The target is a cyclic nucleotide binding protein from Bdellovibrio.

Target sequence: MFNSKASKGKKFIDQQVIKLADGEILFREGDLSREMYIVQKGAVEVFKRVDGQTMILSRIDRGSMVGEMSLLESLPRSASAQAVGETTLLMFDPGSFLLKIRRDPTFAFELMKQLSGRIRQTNEKLITLMAAEQFSKNALQEITESSL

Starting antibody Fv, with heavy chain (HC) and light chain (LC) each numbered sequentially: VH: DVQLQESGPSLVKPSQTLSLTCSVTGDEIRSGQWSWIRKFPGNRLEYMGYVNFRGSPTYNPSLKSRISITRDTSKNQYYLDLNSVTTEDTATYYCANYALAYWGQGTLVTVSA VL: DIVLTQSPATLSVTPGNSVSLSCRASQSISNELHWYQQKSHESPRLLIKYASRLMSGIPSRFSGSGSGTDFTLSINSVETEDFGMYFCQQSYKEPLTFGGGTKLEIK

The predicted pose of the binder on its target:
């Protein structure tokens, strides 16, 4: 149905700038929105709420992406995100994302580098937690053995 | 900097639709999210709803069947329509950004026969 | 809906004295409680975000504290420009809700 020749005179969904005040919600856990964002100014905190408490999962600084999992996987938002300070973001919906990749392949490479870095960070946190768990198990076993 | 201004009728008859416009200057409304709030006689504030970055609204469930919030990015305006009003809808209506940091001056709307 | 109860409804104070305004939430809202001032014929003005973060341009005599369900706005050495209405507002859960307000008036 889409005419590529006629669409040269039409604008696809433009990449748009989003401006958030300090603490303003970008998206909430469970939302069905699929946009991803790149932080241009300020920062974004990713968090979850459990029993009236806020658990901060990560901080996304200038040049980094947020919300990419929902764009790439077509799944509901896995966590909430909010601005830290006055924050400016570039918004990409699926259409503008694909257009950006086609026009600038280095954009895609940078995103893959960020995903790779996040995997490394997650692996190192997991290793740290496993080491702490083993230490706690060893300490508990030592106490138990000392008490007979 | 960012300024908001409500406009619309000050008197609406019962059963009619209350329609208000918020004009925004100093920024593009497509870059933000925008709310409507009202203050009843007796100083009770009610959050009515907002329109997000894509123009999709979210409403207070108490108003869901009667309220519509829309925007026109080419005019840099967003709108409130409240259907089937009664005298209990008499209030001062404010437009504001989502974070509720920038507010319009407010406009009193009286619902009376 | 989360109900915010402000007390007292009216506070009469002589300029120079200090006051505290209370806001209690019907459930825990973590630190997602915000304070607004509204003077006659003006729009609400954001004073404090997230229970205790003072907004730029707000005098340091204003401060906020609390988390969970109990929150306090304090004004040290009230000035004549501080009289008016004060509202708390929660952003923890939609719909966003406001307290009933406290009127600060000259004694």
């Amino acid at each position: 149905m889409f005419n590529s020749k006629a669409s040269k005179g039409k604008k696809f969904i433009d990449q748009q700038v989003i401006k958030l005040a300090d603490g303003e919600i970008l998206f909430r856990e469970g939302d069905l929105s699929r946009e991803m964002y790149i932080v241009q100014k300020g920062a974004v905190e990713v968090f979850k709420r459990v029993d009236g408490q806020t658990m901060i999962l990560s901080r996304i600084d200038r040049g980094s992406m947020v919300g990419e999992m929902s764009l790439l996987e077509s799944l509901p938002r896995s966590a909430s995100a909010q601005a830290v300070g006055e924050t400016t973001l570039l918004m990409f919906d699926p259409g503008s994302f694909l257009l950006k990749i086609r026009r600038d392949p280095t954009f895609a490479f940078e995103l893959m580098k960020q995903l790779s870095g996040r995997i490394r960070q997650t692996n190192e946190k997991l290793i740290t937690l496993m080491a702490a768990e083993q230490f706690s198990k060893n300490a508990l076993q030592e106490i138990t053995e000392s008490s007979l | 900097d960012v300024q908001l201004q409500e406009s619309g009728p000050s008197l609406v008859k019962p059963s009619q639709t209350l329609s208000l416009t918020c004009s925004v200057t100093g920024d593009e409304i497509r870059s933000g999210q925008w709310s409507w709030i009202r203050k009843f006689p007796g100083n009770r504030l009610e959050y009515m709803g907002y329109v997000n970055f894509r123009g999709s609204p979210t409403y207070n469930p108490s108003l869901k069947s009667r309220i519509s919030i829309t925007r026109d990015t080419s005019k840099n305006q967003y709108y409130l329509d409240l259907n089937s009003v009664t005298t209990e809808d008499t209030a001062t209506y404010y437009c504001a950004n989502y974070a509720l940091a920038y507010w319009g001056q407010g406009t009193l709307v009286t619902v009376s026969a | 809906d989360i109900v915010l109860t402000q007390s007292p409804a009216t506070l009469s104070v002589t300029p120079g004295n200090s006051v505290s305004l209370s806001c209690r939430a019907s459930q825990s809202i973590s630190n997602e409680l915000h304070w607004y001032q509204q003077k006659s014929h003006e729009s609400p003005r954001l004073l404090i975000k997230y229970a205790s973060r003072l907004m730029s341009g707000i005098p340091s005599r204003f401060s906020g504290s609390g988390s969970g369900t109990d929150f306090t706005l304090s004004i040290n050495s009230v000035e004549t420009e501080d009289f008016g209405m004060y509202f708390c507002q929660q952003s923890y859960k939609e719909p966003l809700t406001f307290g009933g307000g406290t009127k600060l008036e000259i004694k």

All structures and binding outcomes here come from computation rather than experiment.

Given HC R54K, the variant is expected to equal the starting design in binding. Lysine keeps this CDR-H2 position's salt bridge to target E35 and adds one to target D93, suggesting that either positive side chain serves. The starting sequence remains the working design.

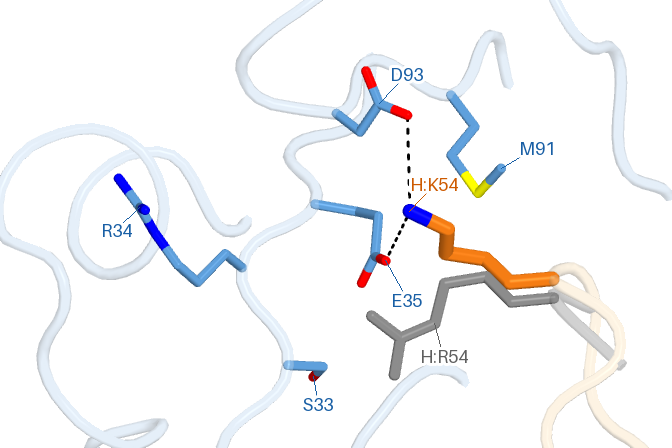
HC R54K is shown with the old side chain in gray, the new one in orange, and target residues including E35, M91 and D93 in blue. The close-ups each come from a single predicted structure, whose polar contacts are dashed; the description keeps to bonds found in a majority of the models.

Following HC S31V and LC R53V, the complex shows greatly impaired predicted binding, and both are dropped. HC S31 in CDR-H1 hydrogen-bonds to the backbone of target V17 and K19, while LC R53 in CDR-L2 pairs with target D22. Valine offers neither hydroxyl nor charge, but the variant cannot be placed reliably, so the cause is uncertain.

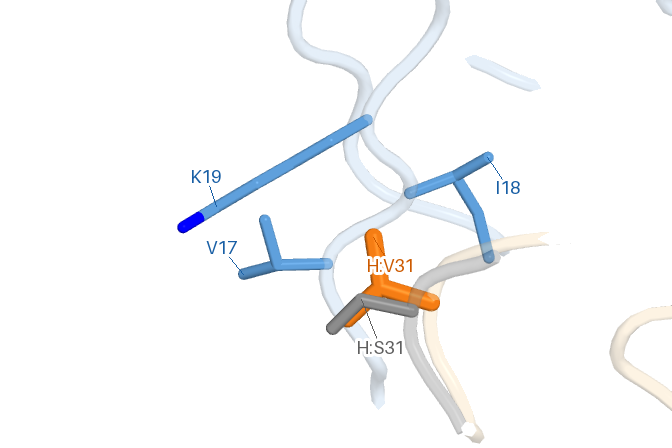
HC S31V is overlaid on the earlier design's pose beside target V17, I18 and K19.

In mutant HC G32W, predicted binding is enhanced, and this becomes the working design. Glycine in CDR-H1 only grazes target K19, whereas tryptophan lies against K19, L20 and A21. Covering this stretch may help, although contacts also shift elsewhere, including a new salt bridge from LC E32 to target R28.

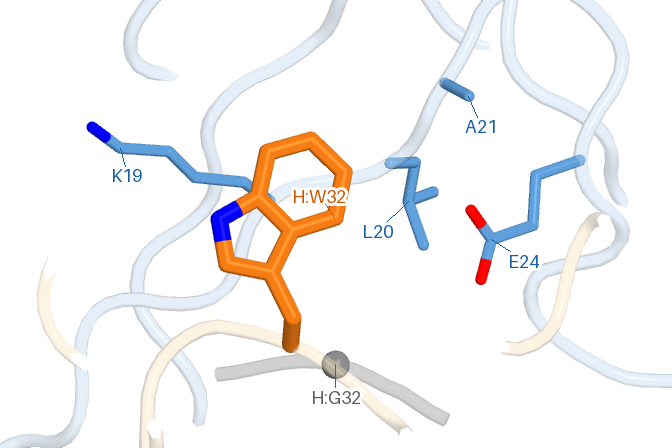
HC G32W is shown with target K19, L20, A21 and E24.

The likely effect of HC R30Y is that binding gets neither stronger nor weaker, so arginine stays. The backbone hydrogen bond from this CDR-H1 position to target Q16 survives. Tyrosine adds packing against target G9 and Q16 and a hydrogen bond to the G9 backbone, without evident benefit.

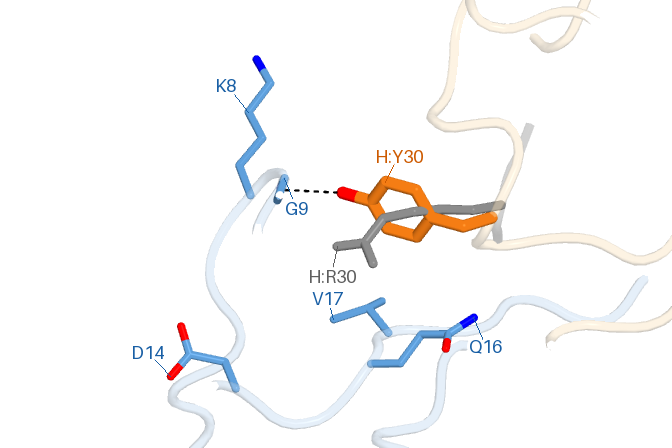
HC R30Y is shown with target G9, D14 and Q16.

Given LC S30R, the variant is expected to fall far short of the working design in binding, and is discarded. Serine in CDR-L1 sits at the fringe of target R49 and G52. Arginine presses against R49, bringing positive charges together, and repulsion probably contributes to the loss.

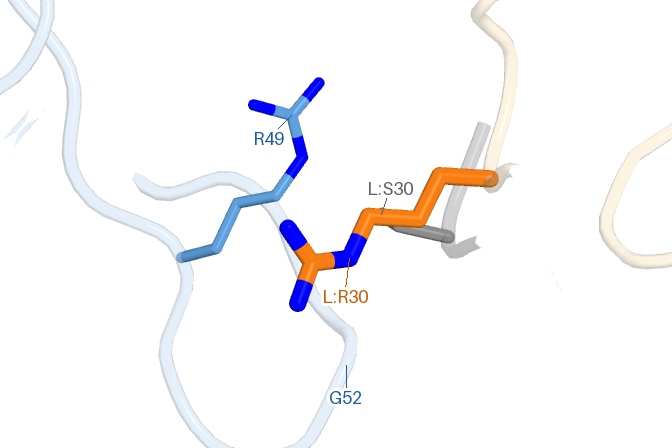
LC S30R is shown with target R49 and G52.

Following HC F53Y, the modelled complex shows essentially unchanged binding, and phenylalanine is retained. This CDR-H2 ring rests on hydrophobic target residues I18, L20 and M91. Tyrosine keeps the I18 contact but trades the others for a hydrogen bond to the target K19 backbone, plausibly an even exchange.

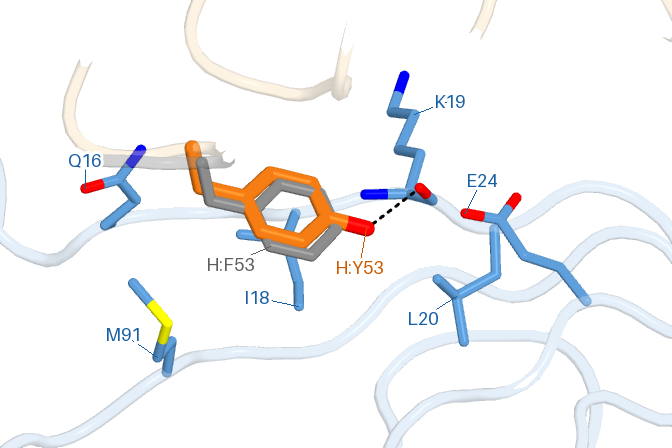
HC F53Y is shown with target I18, K19, L20 and M91.

In the mutant combining HC A101S and LC S30Y, predicted binding is enhanced, and both changes enter the working design. HC 101 in CDR-H3 scarcely reaches target A21 before or after. LC Y30 packs against target R49 and G52, which serine only brushed. An uncharged ring can cover arginine without repulsion, making it the likelier contributor, though neither change is tested alone.

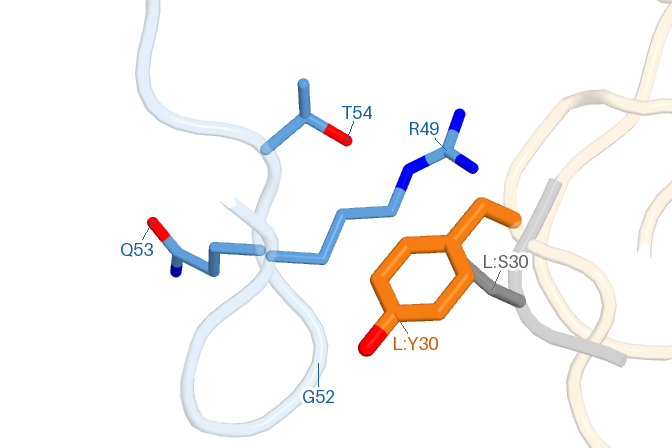
LC S30Y is shown with target R49, G52, Q53 and T54.

The likely effect of LC E32N is that binding gets weaker, so glutamate stays. From CDR-L1 it forms salt bridges with target R28 and R49. The shorter, neutral asparagine loses these and hardly meets R49, suggesting that negative charge matters here.

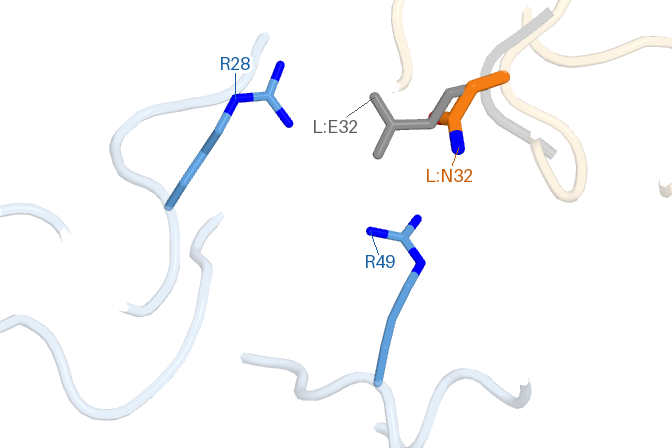
LC E32N is shown with target R28 and R49.

Given HC W32G and LC Y30N, the variant is expected to bind far less well than the working design, and is set aside. Glycine gives up the packing on target K19, L20 and A21, while asparagine exchanges packing on target R49 and G52 for a hydrogen bond to T54. LC E32 also loses its bridge to target R28. New polar contacts elsewhere apparently cannot compensate.

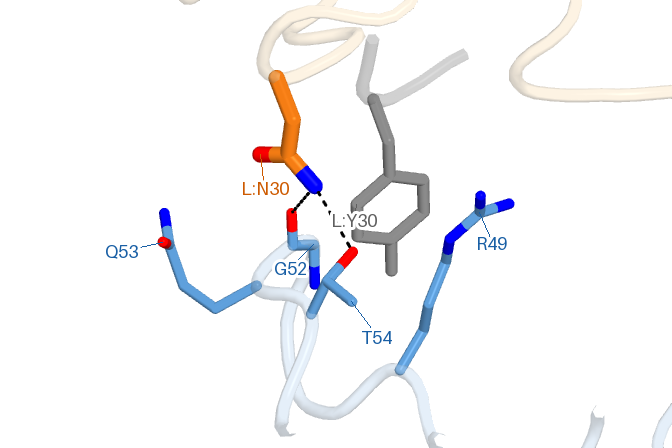
LC Y30N is shown with target R49, G52 and T54.

Following LC Y30K and LC Y50L, the complex shows impaired computed binding, and neither is kept. Lysine loses the ring's packing and brings positive charge to the region around target R49. In CDR-L2, leucine forfeits packing on target G23 and hydrogen bonds to the G23 backbone and Q82. Either change could be responsible, as could the accompanying loss of the LC E32 bridge to target R28.

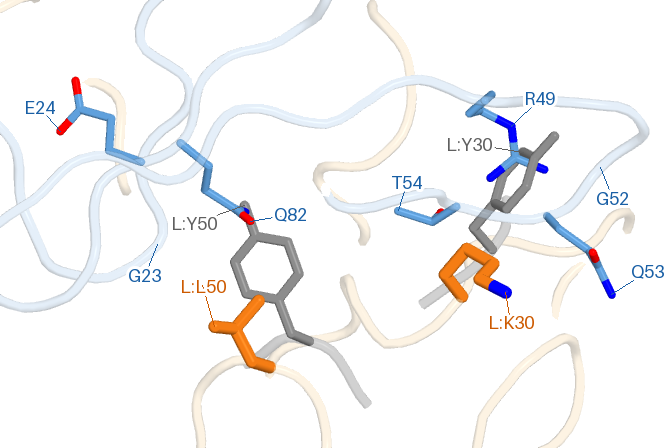
LC Y30K and LC Y50L are shown with target G23, R49, G52 and Q82.

In the mutant carrying LC E32I and LC Y92F, predicted binding is sharply diminished, and the pair is rejected. Isoleucine still lies against target R49 but cannot form salt bridges with it or R28. LC 92 in CDR-L3 is marginal to these arginines with either ring, so replacing the charge with a hydrophobic group is the more plausible cause.

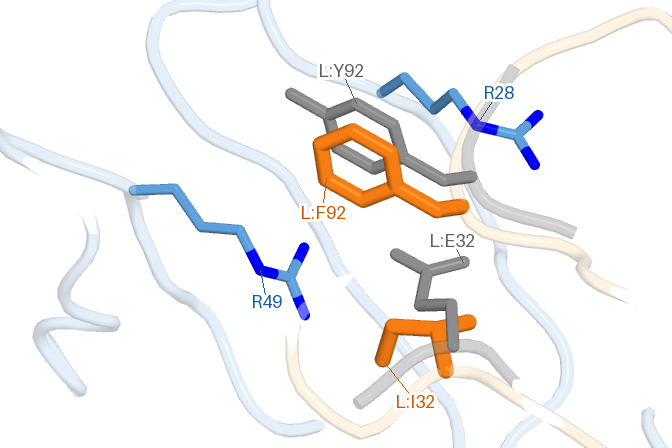
LC E32I and LC Y92F are shown with target R28 and R49.

The likely effect of HC N97G with LC Y50F is that binding gets weaker, so the working design stands. Phenylalanine still covers target G23 but lacks the hydroxyl that bonds to its backbone and to target Q82. Glycine loses a faint contact with target A21 and may loosen CDR-H3, where HC Y98 shifts from target E24 to L20 and A21. These effects cannot be separated.

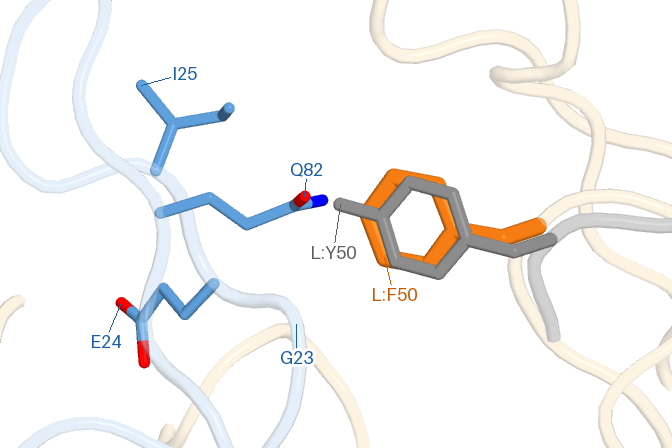
LC Y50F is shown with target G23, E24, I25 and Q82.

Given HC F53L and HC N97S, the variant is expected to fall short of the working design in binding, and is not adopted. Leucine keeps contact with target I18 and M91 but misses L20. Serine makes no stable target contact, and HC Y98 again leaves target E24. This hints that HC N97 supports its loop, although it is never changed alone.

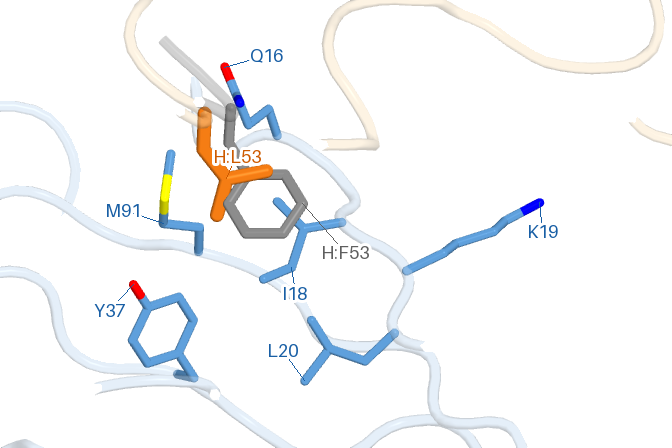
HC F53L is shown with target I18, L20 and M91.

Following HC R30S and LC S91I, the modelled complex shows about the same binding, and neither is carried forward. HC 30 loses packing on target Q16 but keeps its hydrogen bond there, as LC 91 in CDR-L3 does with target R28. These bonds use the binder's backbone, which probably explains the tolerance.

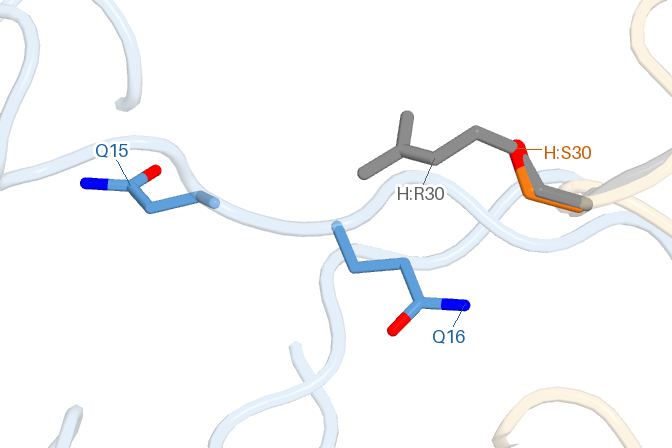
HC R30S is shown with target Q15 and Q16.

In the mutant with HC W32I and LC Y92L, predicted binding is preserved, and the working design is unchanged. Leucine remains peripheral to target R28 and R49. Isoleucine only skims target K19, giving up the tryptophan's packing along K19, L20 and A21. The contacts do not explain why this is tolerated.

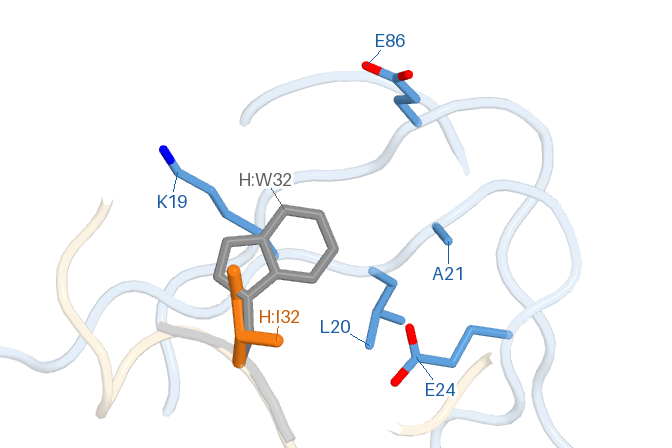
HC W32I is shown with target K19, L20 and A21.

The likely effect of HC R30S alone is that binding gets neither stronger nor weaker, and arginine is kept. Serine preserves the backbone hydrogen bond to target Q16, so the longer side chain's packing there appears dispensable.

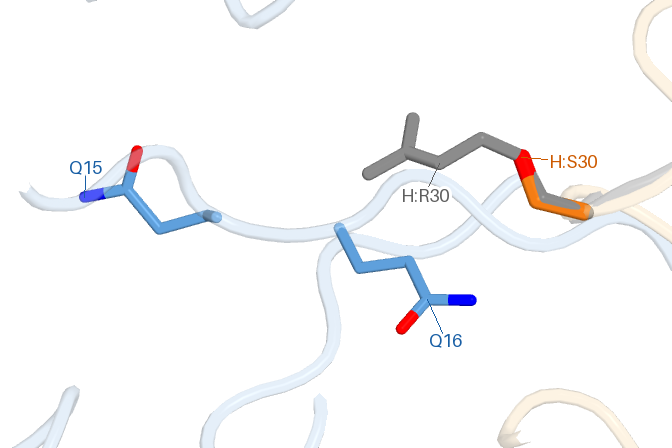
HC R30S is shown beside target Q15 and Q16.

Given HC R54K, now on the updated background, the variant is expected to match the working design in binding and does not replace it. Lysine retains the bridge to target E35 and contact with M91, and also pairs with target D93. Neither this nor a new hydrogen bond from HC Y102 to target E86 brings an evident gain.

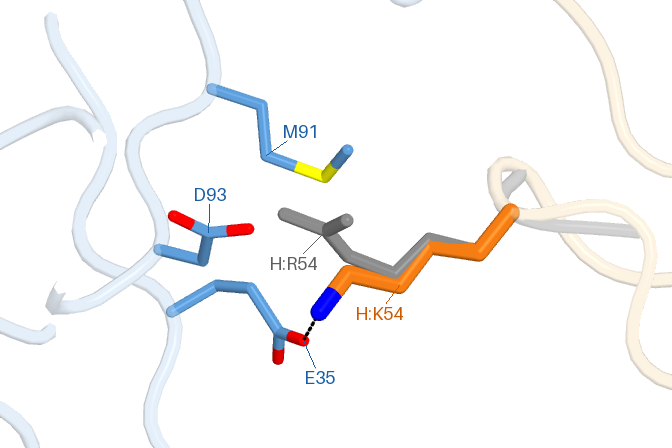
HC R54K is shown with target E35, M91 and D93.

The best design overall carries HC G32W, HC A101S and LC S30Y. It is predicted to bind far better than the start, with a confidently modelled interface.

Final sequence: VH: DVQLQESGPSLVKPSQTLSLTCSVTGDEIRSWQWSWIRKFPGNRLEYMGYVNFRGSPTYNPSLKSRISITRDTSKNQYYLDLNSVTTEDTATYYCANYALSYWGQGTLVTVSA VL: DIVLTQSPATLSVTPGNSVSLSCRASQSIYNELHWYQQKSHESPRLLIKYASRLMSGIPSRFSGSGSGTDFTLSINSVETEDFGMYFCQQSYKEPLTFGGGTKLEIK

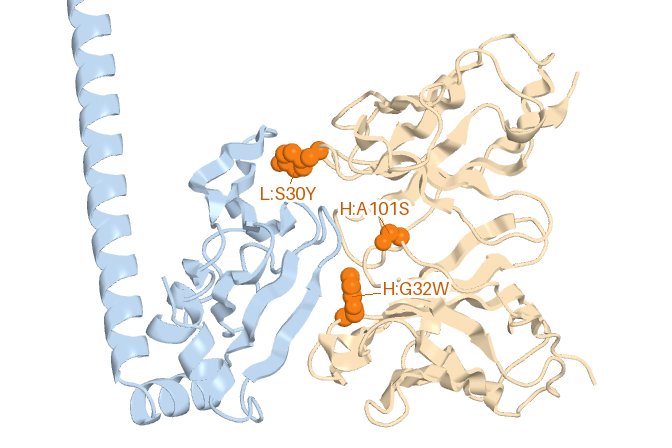
The final complex is shown with the target in pale blue, the binder in pale orange, and side chains that differ from the start as orange spheres.

The predictions favor a negative side chain at LC 32, facing target R28 and R49, and an uncharged aromatic at LC 30 against R49 and G52. Positive charge at LC 30 and loss of the LC 32 carboxylate are best avoided. Along target I18 to A21, they favor an aromatic ring at HC 53 and tryptophan over glycine at HC 32, where isoleucine is also tolerated alongside LC Y92L. Either arginine or lysine suits HC 54 opposite target E35, and HC 30 accepts varied side chains. Evidence from paired changes alone supports keeping the hydroxyl-bearing LC Y50 near target G23 and Q82, HC S31 against the target backbone, LC R53 near target D22, and HC N97 within CDR-H3.